The target is an acyl carrier protein from Streptomyces: MELAVDSEELRTIVAESLELEPEEVGDGDHFAEDLGMDSLMVLEISSRLEQRYSISVKDESIGSVENLTELRGLVESLLAGESAA

The starting design is a 91-residue minibinder: RRRRRRRRFRRRLRIARRVFGLYQELFGDDPDFRRLFDIFRDAIEDFTEADLDEVIDEFDDAERDLGDENRERYERLILVLIELFEDFRRR

This is the structural model for those sequences.
Amino acid sequence: MELAVDSEELRTIVAESLELEPEEVGDGDHFAEDLGMDSLMVLEISSRLEQRYSISVKDESIGSVENLTELRGLVESLLAGESAA
Amino acid sequence: RRRRRRRRFRRRLRIARRVFGLYQELFGDDPDFRRLFDIFRDAIEDFTEADLDEVIDEFDDAERDLGDENRERYERLILVLIELFEDFRRR
């Protein structure tokens, strides 16, 4: 189990969920305002992250994340917390 | 205008089907999730005849059998379905 999160892996997950190419998902692009993410896509991303990283992602956590950089921080934080528990 | 609404509706329906597929892979052997997935699938396939009250009743039944984590997922799925019905009816 690796604790480091691959930014390109996350970009791929987000891009697939939004039906974009990875090149269209910039690190600072706002998910809702720039990329059109809605609550339905939050469900998909949460499910993909849970499957890939074996973490428990609550919708309130994903809903407050605005871009890929923040998402990486959230996943890394969850991995650190899940490992400790 | 109509073209834009139809494109948005089709995109949301496509994503909803993808979410359904992910949940089926994660929980497809769970009888409670299977029943919800069947109702959700039928509602997605025929939005003109979908019975929203029936979906809500099935959600209530499944909620009683699920733990808190799974209940939250059911609530999210039902909200998606309601959003899709409202978008469809606005057409």
């Amino acid at each position: 189990m690796e604790l480091a999160v691959d930014s390109e892996e996350l970009r791929t997950i987000v891009a697939e969920s939004l039906e974009l190419e990875p090149e269209e998902v910039g690190d600072g692009d706002h998910f809702a305002e720039d990329l059109g993410m809605d609550s339905l896509m939050v469900l998909e991303i949460s499910s993909r992250l849970e499957q890939r990283y074996s973490i428990s992602v609550k919708d309130e956590s994903i809903g407050s994340v605005e871009n890929l950089t923040e998402l990486r921080g959230l996943v890394e934080s969850l991995l650190a917390g899940e490992s400790a528990a | 205008r109509r073209r834009r609404r139809r494109r948005r509706f089709r995109r949301r329906l496509r994503i909803a089907r993808r979410v359904f597929g992910l949940y089926q892979e994660l929980f497809g052997d769970d009888p409670d999730f299977r029943r919800l997935f069947d109702i959700f699938r039928d509602a997605i396939e025929d939005f003109t005849e979908a019975d929203l009250d029936e979906v809500i009743d099935e959600f209530d039944d499944a909620e009683r059998d699920l733990g808190d984590e799974n209940r939250e997922r059911y609530e999210r799925l039902i909200l998606v379905l309601i959003e899709l019905f409202e978008d469809f009816r606005r057409r």

The target site is mostly helical. Hydrophobic Leu40, Met41 and Leu43 lie among acidic Glu19, Asp38, Glu44, Glu50 and Asp59, with Ser47, Arg48 and Gln51 alongside. The binder meets it with helices 1 and 4.

All structures and binding effects here are computed by a model rather than measured. Each step is compared with the parent sequence, the best design up to that point.

## Step 1: Arg18Glu

Binder Arg18, in helix 1, forms salt bridges with target Glu19 and Glu44 and hydrogen-bonds to the Ser17 backbone, though it lies near the like-charged Arg48. Reversing its charge is expected to reduce affinity. The model cannot place the variant reliably, but a carboxylate between two glutamates would plausibly be repelled.

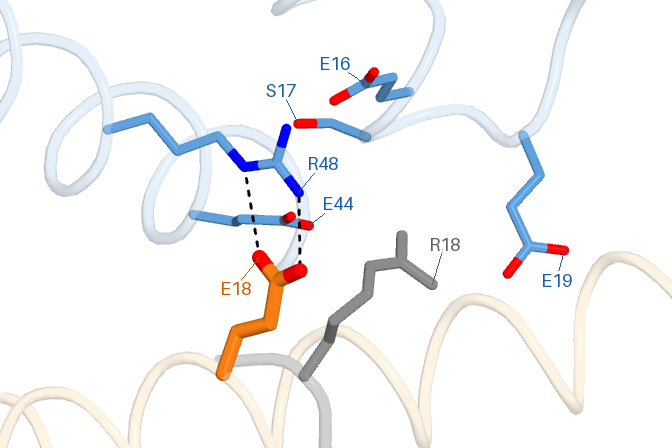
Arg18Glu near target Ser17, Glu19, Glu44 and Arg48, with the old side chain gray, the new one orange and target residues blue. Each close-up shows one of several predicted models, with close polar atoms joined by dashes; the text goes by what most predictions agree on, which may be fewer bonds.

## Step 2: Arg18Lys/Tyr23Phe

This pair keeps the charge at binder position 18 and removes the hydroxyl from Tyr23, a helix 1 residue that grazes target Leu43 and Ser47. Predicted binding is weaker, again without a dependable pose. Lysine may not bridge several partners as arginine's broad guanidinium group does, but the two substitutions cannot be separated.

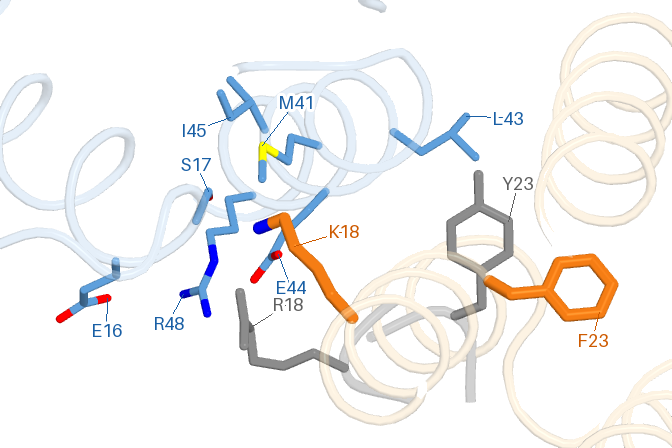
Arg18Lys/Tyr23Phe laid onto the earlier design's pose, near target Ser17, Leu43, Glu44 and Arg48.

## Step 3: Leu22Tyr

Binder Leu22, in helix 1, rests against target Ser47 and Arg48. Tyrosine leaves predicted binding about the same. The ring keeps both contacts and adds Glu44, suggesting room for a larger side chain but little reward for it. The parent sequence stays.

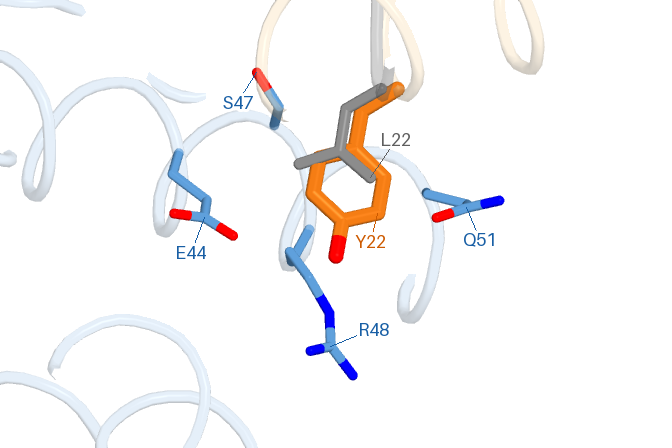
Leu22Tyr beside target Glu44, Ser47, Arg48 and Gln51.

## Step 4: Arg76Val

From helix 4, binder Arg76 lies against target Leu43 and forms a salt bridge with Asp59. With valine, expected affinity hardly changes. Only the Leu43 contact survives, so the salt bridge seems to add little in this design. The substitution is not kept.

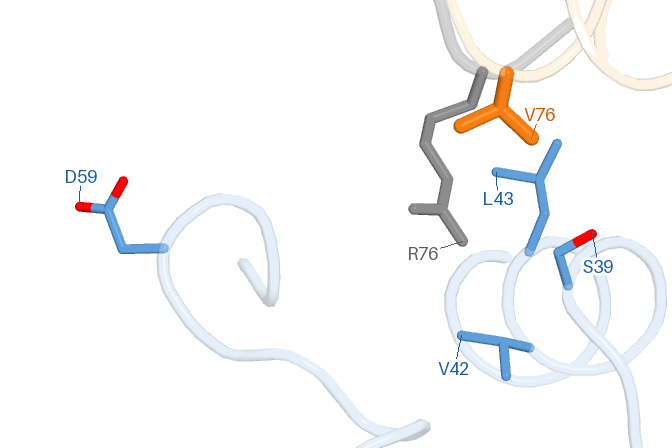
Arg76Val with target Leu43 and Asp59 among the residues drawn.

## Step 5: Leu26Arg

Binder Leu26, further along helix 1, touches target Ser47 and Gln51. Arginine here is predicted to boost binding greatly. It forms a salt bridge with Glu50, while binder Leu77 gains contact with target Leu43, and binder Val80 with Ser39. A long cationic side chain probably suits this polar, acidic edge better than leucine. This variant becomes the parent sequence.

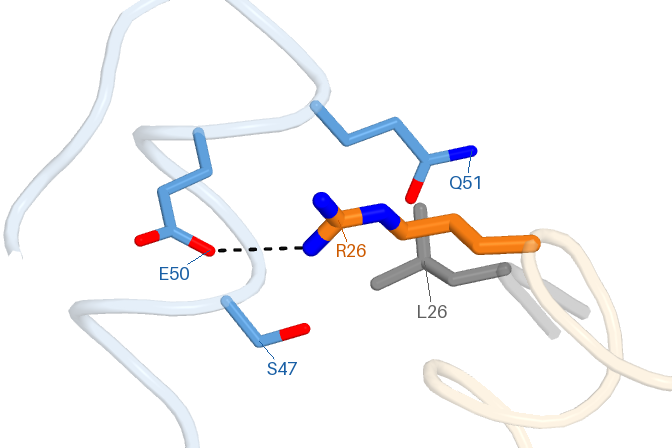
Leu26Arg near target Ser47, Glu50 and Gln51.

## Step 6: Arg11Met/Ala16Lys

In helix 1, binder Arg11 pairs with target Glu19 and hydrogen-bonds to the Leu18 backbone, while binder Ala16 touches Leu40. The double variant is far less likely to bind, by the model. Met11 touches Glu19 but makes neither polar bond, Lys16 still meets Leu40, and binder Leu77 and Val80 lose their contacts. Either the lost bonds or a bulky charge beside Leu40 could be responsible.

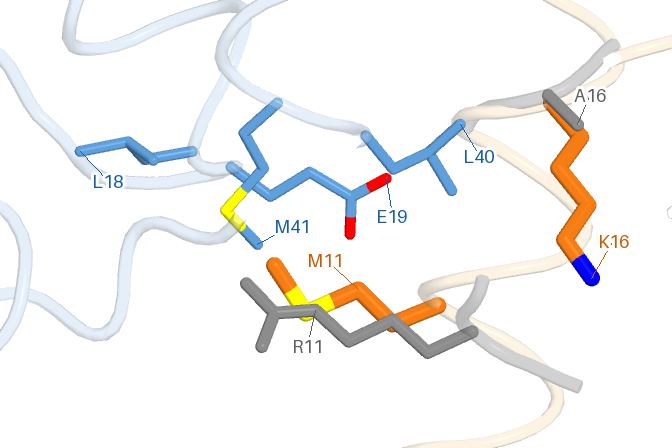
Arg11Met/Ala16Lys near target Leu18, Glu19, Leu40 and Met41.

## Step 7: Val19Ile

Binder Val19, in helix 1, sits against target Leu43 and Glu44. Adding one methylene is expected to reduce affinity. Ile19 has the same partners, but binder Leu77 loses Leu43 and Val80 loses Ser39, while Arg26 gains Gln51 and Glu83 gains Leu40. The extra bulk may shift how helix 4 sits.

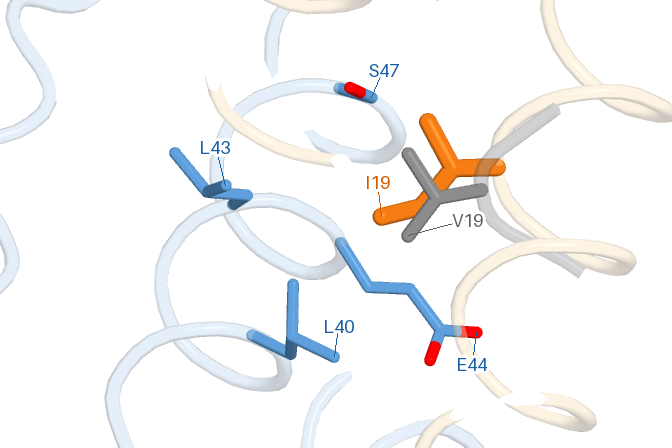
Val19Ile among target Leu40, Leu43, Glu44 and Ser47.

## Step 8: Ile15Thr/Val19Ile

The same isoleucine now comes with a substitution one turn away, at binder Ile15, which contacts target Leu40 and Met41. Predicted binding is much stronger, and the pair joins the parent sequence.

Thr15 touches Leu40 and Glu44, Ile19 keeps its partners, and binder Arg11 reaches Met41 while losing its backbone hydrogen bond. Binder Arg26 gives up Glu50, which now pairs with Arg76. Since Val19Ile alone was unfavorable, Thr15 appears to make the difference, perhaps because its smaller size lets the helix settle. It is not tested alone, so the gain may need both.

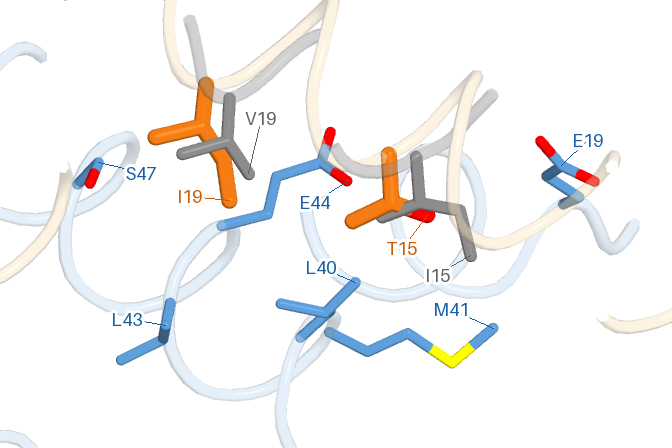
Ile15Thr/Val19Ile near target Leu40, Met41, Leu43 and Glu44.

## Step 9: Arg76Leu

Binder Arg76 now forms salt bridges with target Glu50 and Asp59, hydrogen-bonds to the Val57 backbone, and touches Leu43 and Ser46. Leucine is predicted to diminish binding. It contacts Leu43 and Asp59 without any polar bond, and Glu50 returns to binder Arg26. Valine was tolerated in step 4, probably because the arginine then had fewer partners to lose.

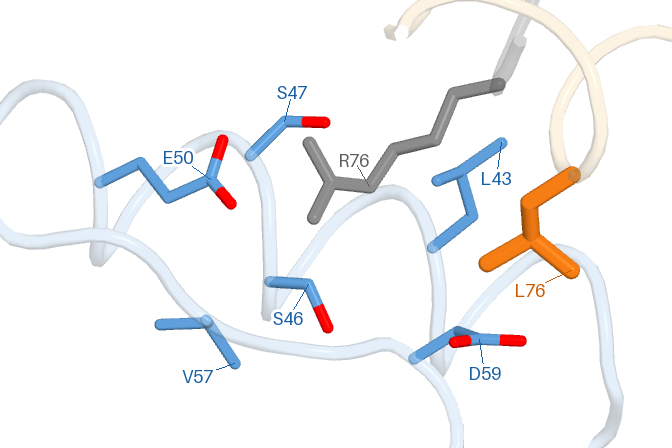
Arg76Leu near target Leu43, Ser46, Glu50, Val57 and Asp59.

## Step 10: Tyr23Arg

In the parent sequence, binder Tyr23 only brushes target Ser47. Arginine is expected to reduce affinity sharply. It gains a hydrogen bond to Ser47, but binder Arg76 loses Ser46, Glu50 and Val57. The new charge may disturb Arg76, or the ring may have supported the binder's fold.

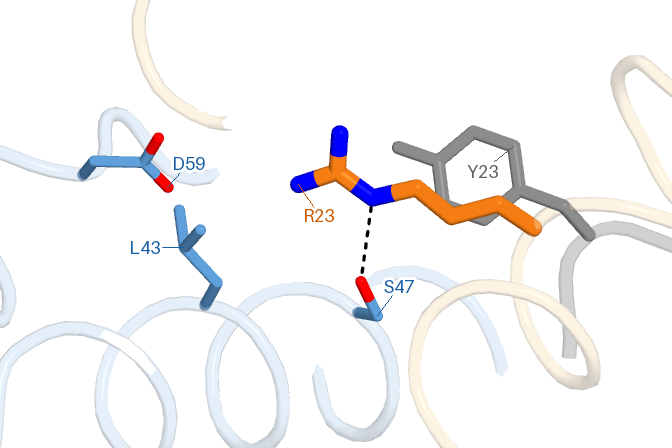
Tyr23Arg near target Leu43, Ser47 and Asp59.

## Step 11: Phe37Arg

Binder Phe37, in helix 2, has no steady contact with the target. With arginine, the design is less likely to bind, by the model. Arg37 makes no steady contact either, yet binder Arg76 loses Ser46 and Glu50. Any effect is presumably indirect, perhaps through poorer packing between the binder's helices.

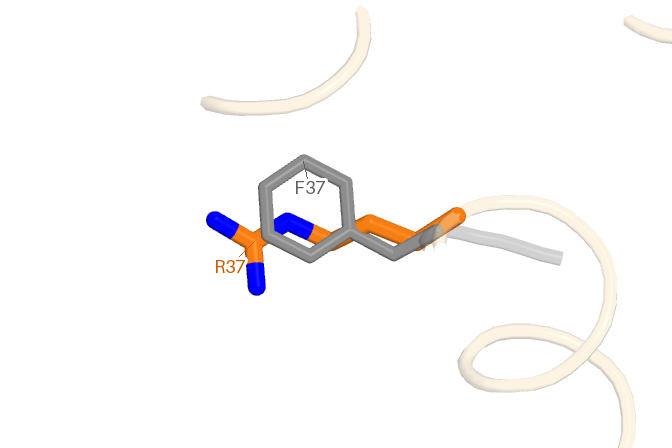
Phe37Arg, with no target residue close enough to draw.

## Step 12: Arg8Asn/Glu83Asp

Binder Arg8, in helix 1, skims target Asp38, while Glu83, in helix 4, hydrogen-bonds to Ser39 and lies against Leu40. Predicted binding is weaker for the pair. Asn8 has no steady contact, Asp83 scarcely reaches Ser39, and binder Arg76 again loses Glu50. Both replacements may be too short, though neither is tested separately.

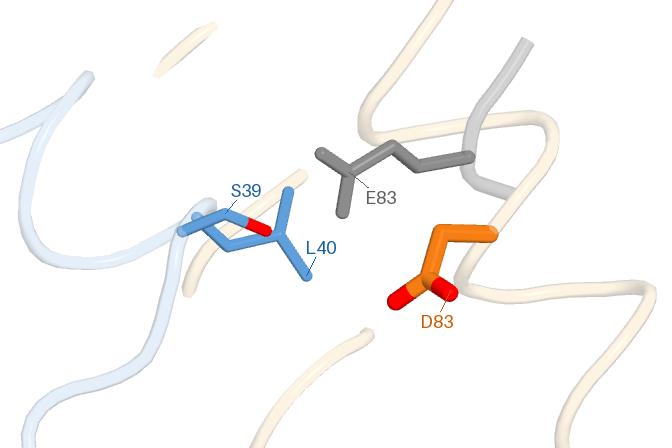
Glu83Asp beside target Ser39 and Leu40.

## Step 13: Arg1Ser

Arg1, at the binder's N-terminus, makes no lasting contact with the target. Serine is expected to enhance affinity and enters the parent sequence. It makes no lasting contact either, and binder Arg11 stops packing against target Glu19. The contacts do not explain the gain.

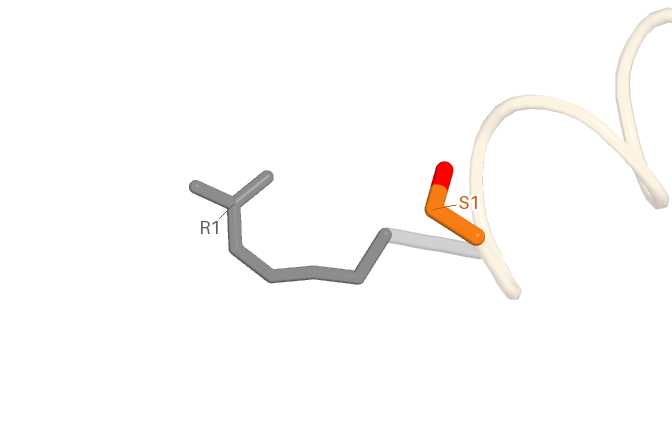
Arg1Ser, with no target residue near enough to show.

## Step 14: Glu25Arg

Binder Glu25, in helix 1, lightly touches target Gln51. This charge reversal is predicted to diminish binding. Arg25 touches Gln51 just as lightly, and binder Leu22 gains contact with it, but Arg18, Arg76 and Glu83 each lose a packing contact. The added charge finds no acidic partner, and the cause of the loss is unclear.

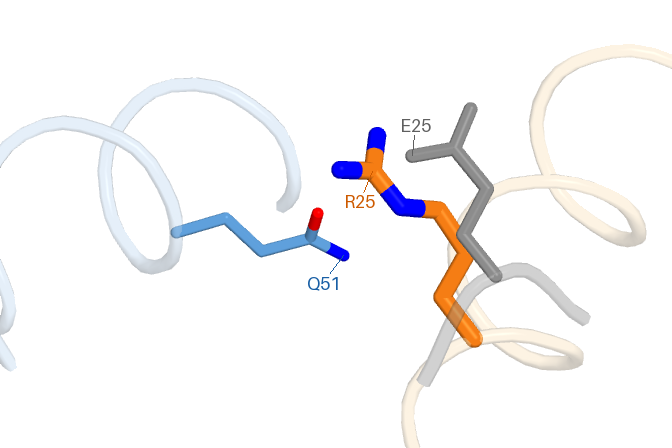
Glu25Arg beside target Gln51.

## Step 15: Arg18Asn

Binder Arg18 still links target Glu19, Glu44 and the Ser17 backbone. With asparagine, predicted binding is much weaker. Asn18 reaches only Glu44, to which it hydrogen-bonds, and binder Arg76 loses Ser46, Glu50 and Val57. Together with steps 1 and 2, this suggests that the position needs arginine's combination of reach, charge and hydrogen-bond donors.

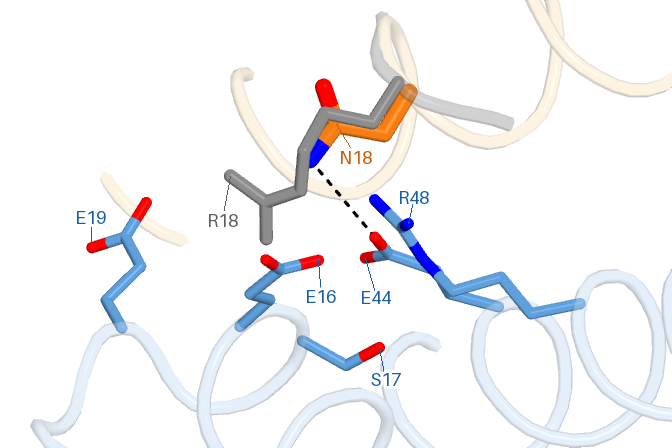
Arg18Asn near target Ser17, Glu19, Glu44 and Arg48.

## Step 16: Leu22Gln

Binder Leu22 now rests on target Arg48. Glutamine makes the design far less likely to bind, by the model. It only grazes Ser47 and Arg48, and binder Arg76 loses Ser46 and Glu50. Since tyrosine was tolerated earlier, the position probably needs a broad nonpolar surface against the aliphatic part of Arg48.

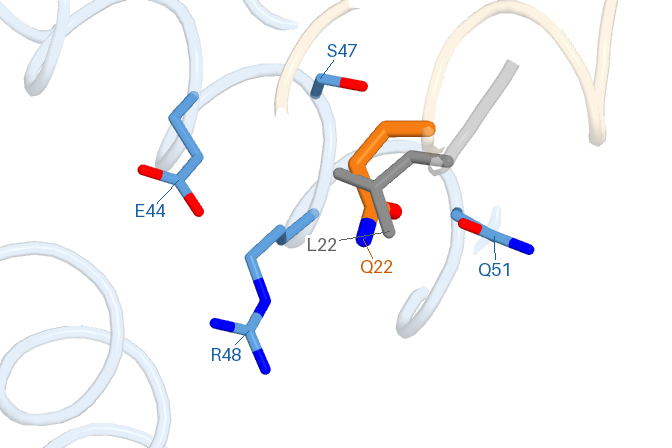
Leu22Gln beside target Glu44, Ser47, Arg48 and Gln51.

## The resulting design

The best design, from step 13, carries Arg1Ser/Ile15Thr/Val19Ile/Leu26Arg: SRRRRRRRFRRRLRTARRIFGLYQERFGDDPDFRRLFDIFRDAIEDFTEADLDEVIDEFDDAERDLGDENRERYERLILVLIELFEDFRRR

Its predicted binding is much stronger than that of the starting design, and the model is confident in its interface.

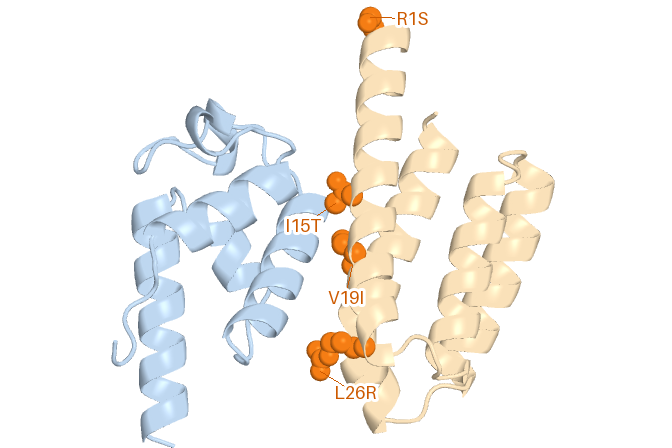
The whole final complex, with the target pale blue, the binder pale orange and side chains that differ from the start as orange spheres.

## What this target wants

The predictions favor arginines that reach the target's acidic residues around a compact hydrophobic contact. Binder Arg18 spans Glu19, Glu44 and the Ser17 backbone, and Arg76 spans Glu50, Asp59 and the Val57 backbone. Binder Arg12 and Arg14 add salt bridges to Asp38 and Glu19, though neither was varied. Arginine is also favored over leucine at position 26, even though its Glu50 bridge does not persist.

In the middle, the model prefers binder Thr15 and Ile19 together against target Leu40, Leu43 and Glu44, with Leu79 also on Leu43 and Arg11 on Met41. Binder position 22 suits leucine, or in an earlier design tyrosine, against Arg48, and Glu83 has the length to reach Ser39.

The predictions disfavor short or acidic residues at binder position 18, glutamine at 22, leucine at 76, and enlarging residue 19 while Ile15 remains. They also argue against adding positive charge indiscriminately: arginine at 23, 25 or 37 finds no acidic partner on the target and lowers expected affinity.